Client: My target is THO complex 6, from a bony vertebrate, and the sequence may cover just one domain. What is the site like?

Target: MLMYTLTHTHPHTRTQTNSLALGGGDNNIHVLDLEHGVFKAVLHGHTDYVHCLCMREREAELLSGGEDGVVRMWDSRTGGCVHCLEVHKYEVCARPQHGKWISCLTTDSDWMVCGGGPALSLWHLRSLSPTSVFPLSGCQRHAAFHQDTVSLRLAAGDTPLAPTLTL

Starting minibinder: GRRYTRDEVAELLREEARERGLPELLEAAAAFAATAFDLMFPGDPDAELSEEQVRVLLRLFIGRSPRAPRLQAVLI

Consultant: It consists mostly of strands and their connecting loops. The binder's end strand pairs with target Ser19, Ala21 and Gly23, its third helix lies against target His30 and Phe39, and the loop between them passes target Tyr49 and Glu67. All structures here, and all verdicts on whether binding rises, falls or holds, are computed rather than measured.

Client: Does the binder attach better after R59L, R70M and A73F?

Consultant: No, it is predicted to attach less well. Binder position 59 loses its salt bridge with target Asp26, Met70 loses the backbone hydrogen bond to target Tyr49, and Phe73 only grazes target Leu20, where alanine packed. The substitutions arrive together, so none can be singled out.

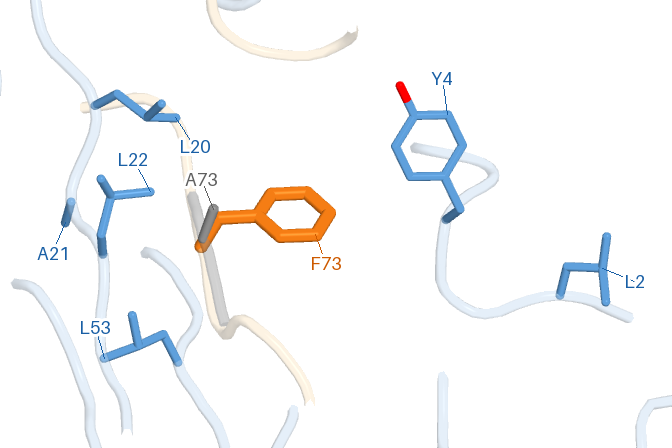
A73F near target Leu20, Leu22 and Leu53, with the old side chain gray, the new one orange and target residues blue. Each close-up shows one of several predicted models, with close polar atoms joined by dashes; some don't hold up in repeat predictions, and the text doesn't count them.

Client: How do L60F, P66A and I76E affect the bound state?

Consultant: It is predicted to be greatly destabilised, with no reliable pose. Binder Leu60 fits against target Gly23, Gly24 and His30, and Ile76 against target Ala21, Val31 and Met55. A bulky ring at the former or a charge at the latter could plausibly upset binding.

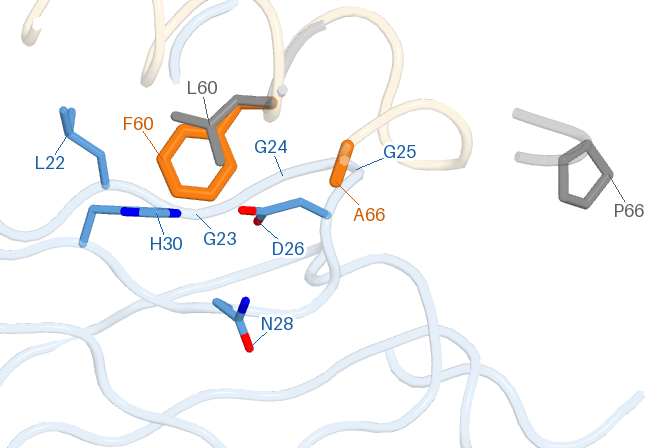
L60F and P66A laid onto the earlier pose, with target Gly23, Gly24 and His30.

Client: Could L26V, M40L and S65D weaken the interaction?

Consultant: Yes, the prediction is much weaker. Binder Leu40 merely brushes target Leu32, where methionine packed, and Asp65 loses serine's contact with target Tyr49. Binder position 26 has no lasting target contact either way. Their separate costs are unknown.

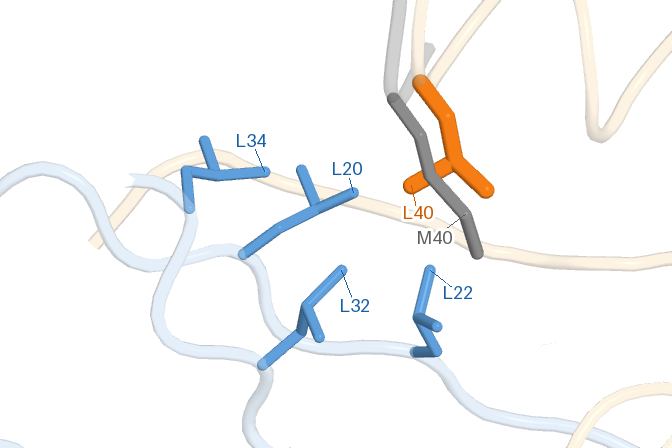
M40L beside target Leu20, Leu22, Leu32 and Leu34.

Client: Does the V56T variant enhance binding?

Consultant: No, it sharply reduces predicted binding. Threonine still touches target His30 and Phe39, but binder Glu52 and Gln53 lose their packing on that phenylalanine, and Arg59 loses its salt bridge. Replacing a methyl with a hydroxyl probably suits this aromatic surface poorly, despite the similar shape.

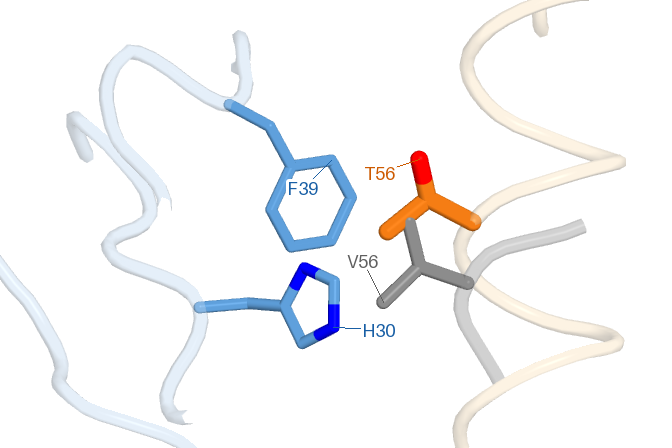
V56T with target His30 and Phe39.

Client: Is attachment better with Q53R, R59Y and R70L?

Consultant: No, it is predicted to be far poorer, and no convincing pose emerges. The original residues hydrogen-bond to target Gly37 and Tyr49 and form a salt bridge with target Asp26. Without a pose, I cannot say which change matters most.

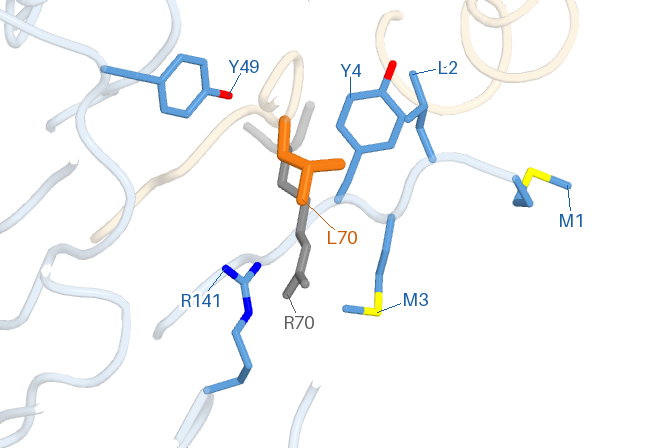
R70L with target Tyr4, Tyr49 and Arg141.

Client: What does P66L do to the bound state?

Consultant: The model has it destabilised. Binder Pro66 packs against target Glu67, whereas leucine finds no lasting partner, and binder Gln72 loses contact with target Cys52. Proline's ring restricts the backbone, so it may help hold this loop in shape.

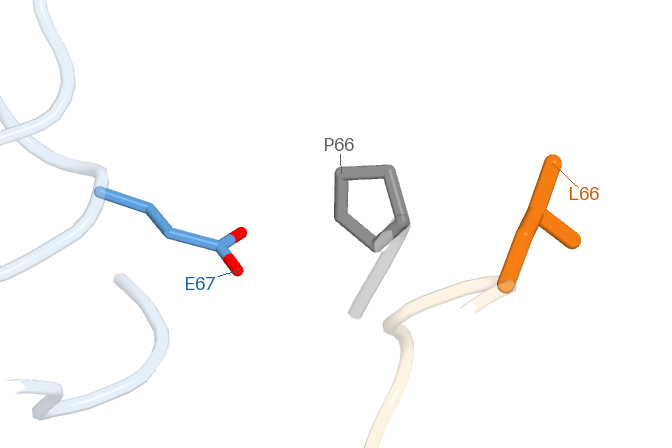
P66L and target Glu67.

Client: Might S65H weaken the interaction?

Consultant: Yes, it is expected to weaken it greatly. Histidine packs on target Tyr49 just as serine does, so the contacts leave the drop unexplained. This loop position may simply prefer a small, neutral residue.

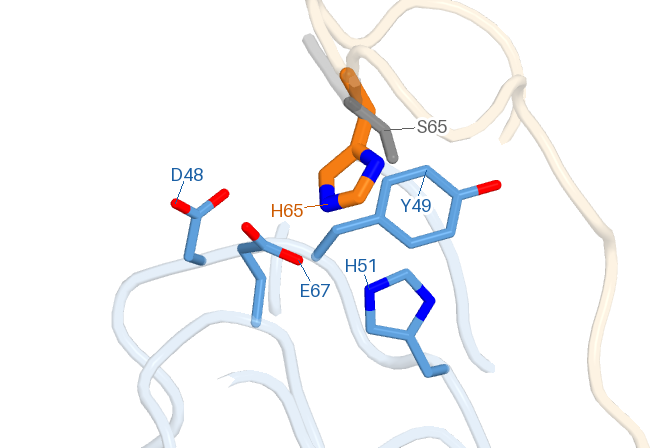
S65H among target Asp48, Tyr49, His51 and Glu67.

Client: Does Q53N enhance binding?

Consultant: No, predicted binding falls. Asparagine keeps both the hydrogen bond to target Gly37's backbone and the packing on target Phe39, although binder Glu52 slips off that ring. Perhaps a shorter polar side chain covers this surface less well.

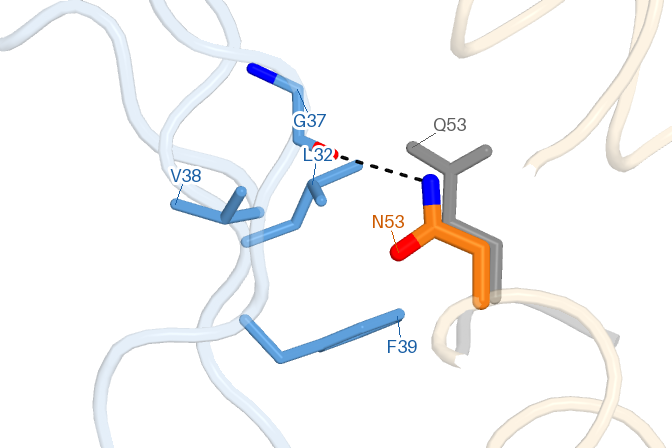
Q53N near target Leu32, Gly37 and Phe39.

Client: Does the binder hold on better after R70S, Q72L and V74N?

Consultant: No, the predicted hold is far worse, with no dependable pose. Binder positions 72 and 74 normally pair with target Gly23 and Ala21. Valine favors strands and packs on target Leu53 and Cys54, so polar asparagine is a plausible liability, though it is not tested alone.

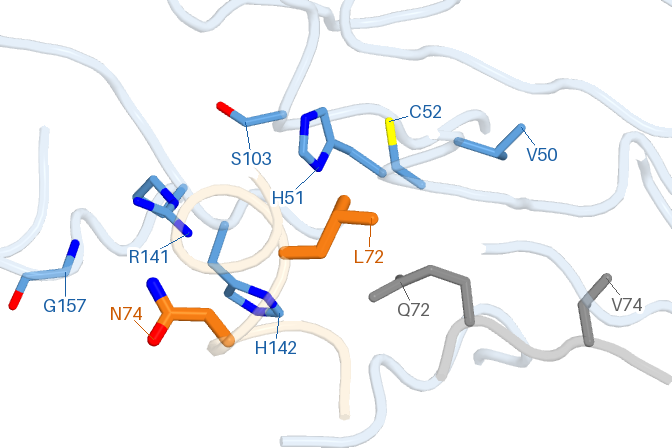
Q72L and V74N laid onto the earlier pose, with target Val50, His51 and Cys52.

Client: How would you characterise the impact of R64M, R67L and Q72M?

Consultant: The modelled bound state is strongly destabilised. Binder Met64 gains packing on target Tyr49, but Leu67 gives up arginine's salt bridge with target Glu67 and its packing on target His51 and Trp101. Met72 keeps the strand pairing while losing the hydrogen bond to target His51. The losses at position 67 may be the costliest.

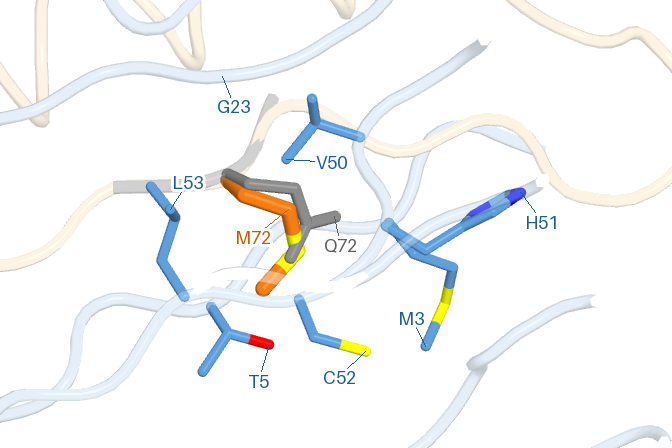
Q72M with target Gly23, His51, Cys52 and Leu53.

Client: Could L71V weaken the interaction?

Consultant: Yes, by a wide margin in the prediction. Binder Leu71 packs on target Leu22; valine loses that contact and makes a backbone hydrogen bond with target Thr5. Backbone bonds from binder Leu60 to target Gly25 and from Arg70 to target Tyr49 also vanish. Leucine's longer reach seems to keep this region seated.

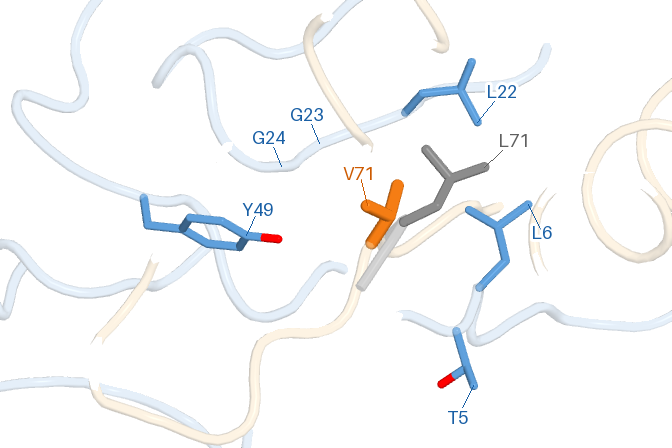
L71V near target Thr5, Leu22 and Tyr49.

Client: Does the Q72A variant enhance binding?

Consultant: Yes, it enhances predicted binding, and it becomes the working design. Alanine gives up the hydrogen bond to target His51 but keeps the backbone pairing with target Gly23 and the packing on His51, Cys52 and Leu53. It also packs on Gly23 itself. A small side chain may let the strand settle more snugly.

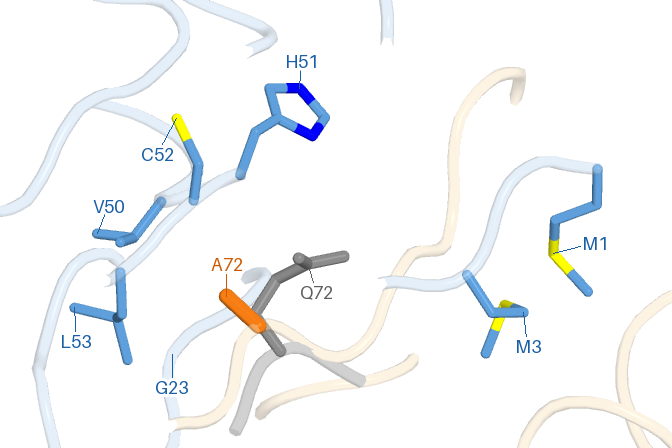
Q72A with target Gly23, His51, Cys52 and Leu53.

Client: On that background, do L39A, Q53I and A68H improve attachment?

Consultant: Yes, the binder is predicted to attach better, and all three join the working design. Binder Ile53 trades the hydrogen bond to target Gly37 for packing on target Leu32, while keeping Phe39. Binder Ala39 and His68 pack on target Leu20 and Trp101 respectively, where their predecessors made only glancing contacts, and Met40 gains target Leu20 and Leu22. Fuller coverage of nonpolar surface is a likely reason, but the credit is shared.

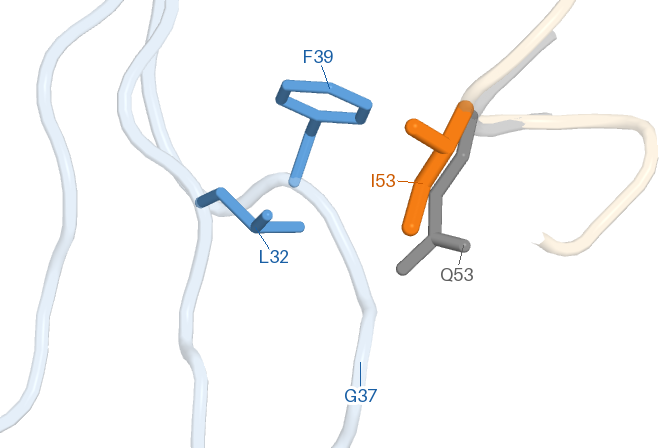
Q53I with target Leu32, Gly37 and Phe39.

Client: What impact does L75R have on the bound state?

Consultant: It is essentially unaltered in the prediction, so the working design keeps leucine. Packing at this position moves from target Leu20 to target Leu34. Arginine's long hydrocarbon stem may stand in for leucine while its charged tip stays exposed.

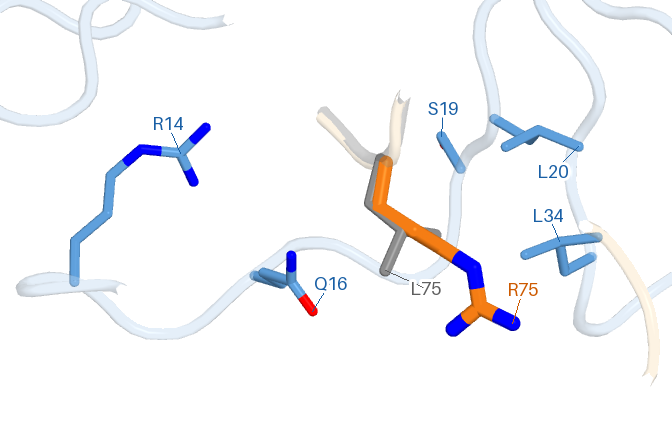
L75R near target Arg14, Leu20 and Leu34.

Client: Could I53K, L60Y and P69K weaken the interaction?

Consultant: Yes, they are expected to weaken it severely. The pose shifts: binder Tyr60 loses the backbone bonds to target Gly25 and Tyr49, Lys53 leaves target Leu32 and Phe39 for Leu34, and Met40 comes off target Leu22 and Leu32. A new salt bridge from binder Lys69 to target Glu67 does not compensate. Tyrosine may be too bulky for the glycine-lined spot.

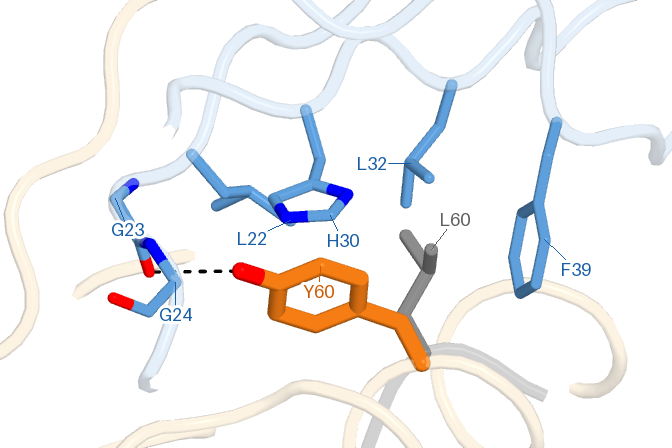
L60Y with target Gly23, Gly24, His30 and Phe39, the old binder laid onto the new pose.

Client: Do G63F, P69Y and L75A enhance binding?

Consultant: No, predicted binding is about the same, and they are not kept. Binder Phe63 gains packing on target Tyr49 and Tyr69 on target Arg141. However, Ala75 only skims target Leu20, and binder Leu60 and Phe61 lose their backbone bonds to target Tyr49. Gains and losses may cancel.

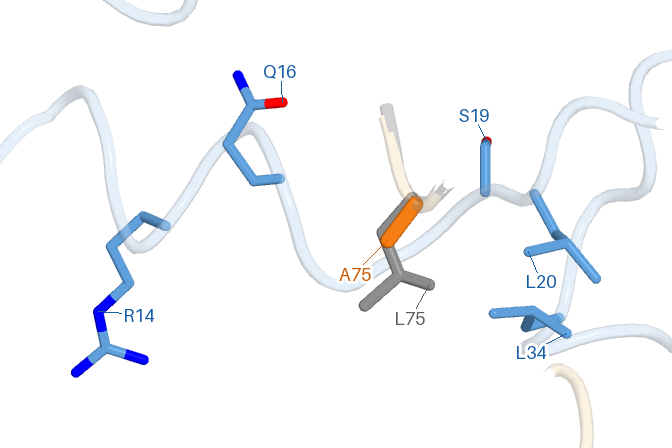
L75A near target Ser19, Leu20 and Leu34.

Client: Does the binder attach better with M40L alone?

Consultant: No, it is predicted to attach about as before, so methionine stays. Binder Met40 spans target Leu20, Leu22, Leu32 and Leu34, while leucine packs only on Leu20. That tolerance suggests the earlier drop with L26V, M40L and S65D owes more to the other substitutions, though the background differs.

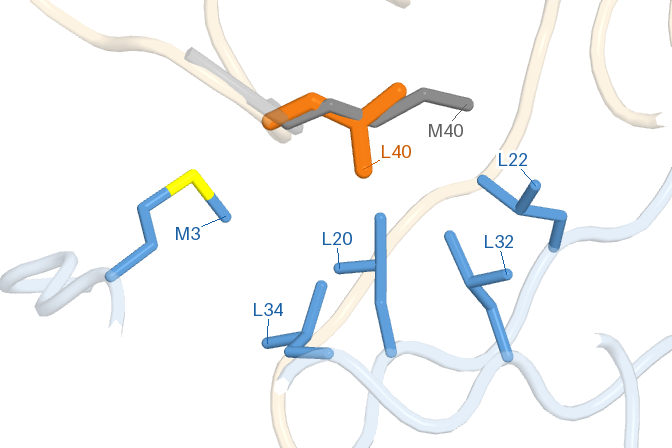
M40L with target Leu20, Leu22, Leu32 and Leu34.

Client: How do L60E, R64Q and H68M affect the bound state?

Consultant: It is heavily destabilised in the model, and the pose moves. Binder Glu60 hydrogen-bonds to target His30 but loses leucine's packing and sits near the like charge of target Asp26. Binder Gln64 drops the salt bridge with target Asp48, and Met68 leaves target Trp101 for His51, Ser103 and Arg141. Charge repulsion and lost packing probably both contribute.

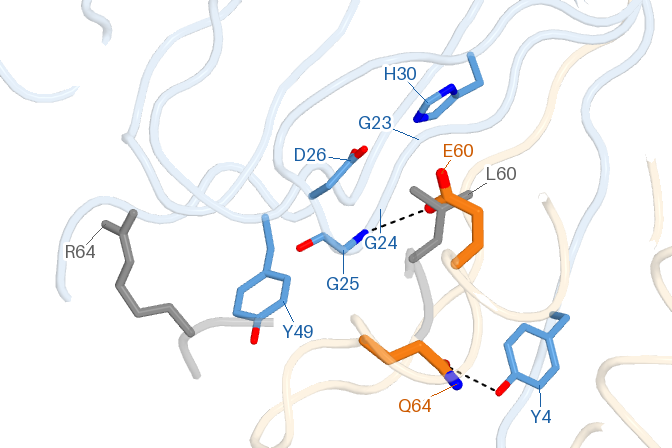
L60E and R64Q with target Gly24, Asp26, His30 and Tyr49.

Client: Which design is best overall?

Consultant: The working design with L39A, Q53I, A68H and Q72A. It is predicted to bind far better than the start, with a confidently modelled interface.

Final sequence: GRRYTRDEVAELLREEARERGLPELLEAAAAFAATAFDAMFPGDPDAELSEEIVRVLLRLFIGRSPRHPRLAAVLI

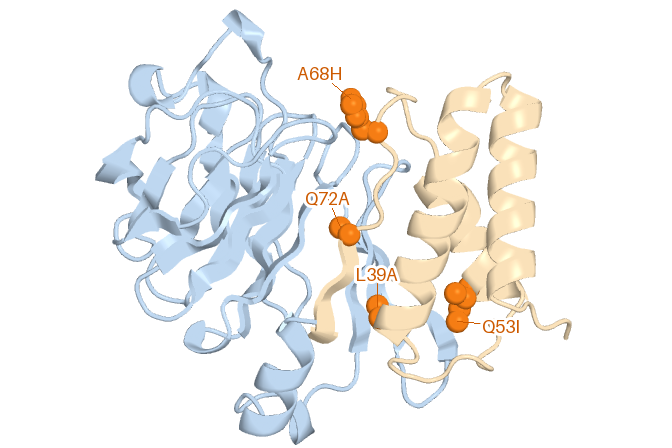
The final complex, target pale blue and binder pale orange, with side chains that differ from the start as orange spheres.

Client: So what does this target want from a binder?

Consultant: The predictions favor a strand paired with target Ser19, Ala21 and Gly23, carrying small Ala72 and nonpolar Val74 and Ile76. Just before it, binder Leu71 reaches target Leu22, which valine fails to do.

They also favor nonpolar helix faces: binder Ile53 and Val56 over target Phe39, Ala39 and Met40 against the target's leucine patch, and Leu60 against target Gly23, Gly24 and His30. Around these, binder Arg59 and Arg64 pair with target Asp26 and Asp48, and His68 rests on target Trp101. Binder position 40 accepts leucine, and 75 tolerates arginine.

In the binder, the predictions argue against a hydroxyl at 56, asparagine at 53, and replacing Ser65 with histidine or Pro66 with leucine. Aromatic or acidic residues at 60 and polar ones at 74 or 76 also look unfavorable, though that evidence comes only from combined substitutions.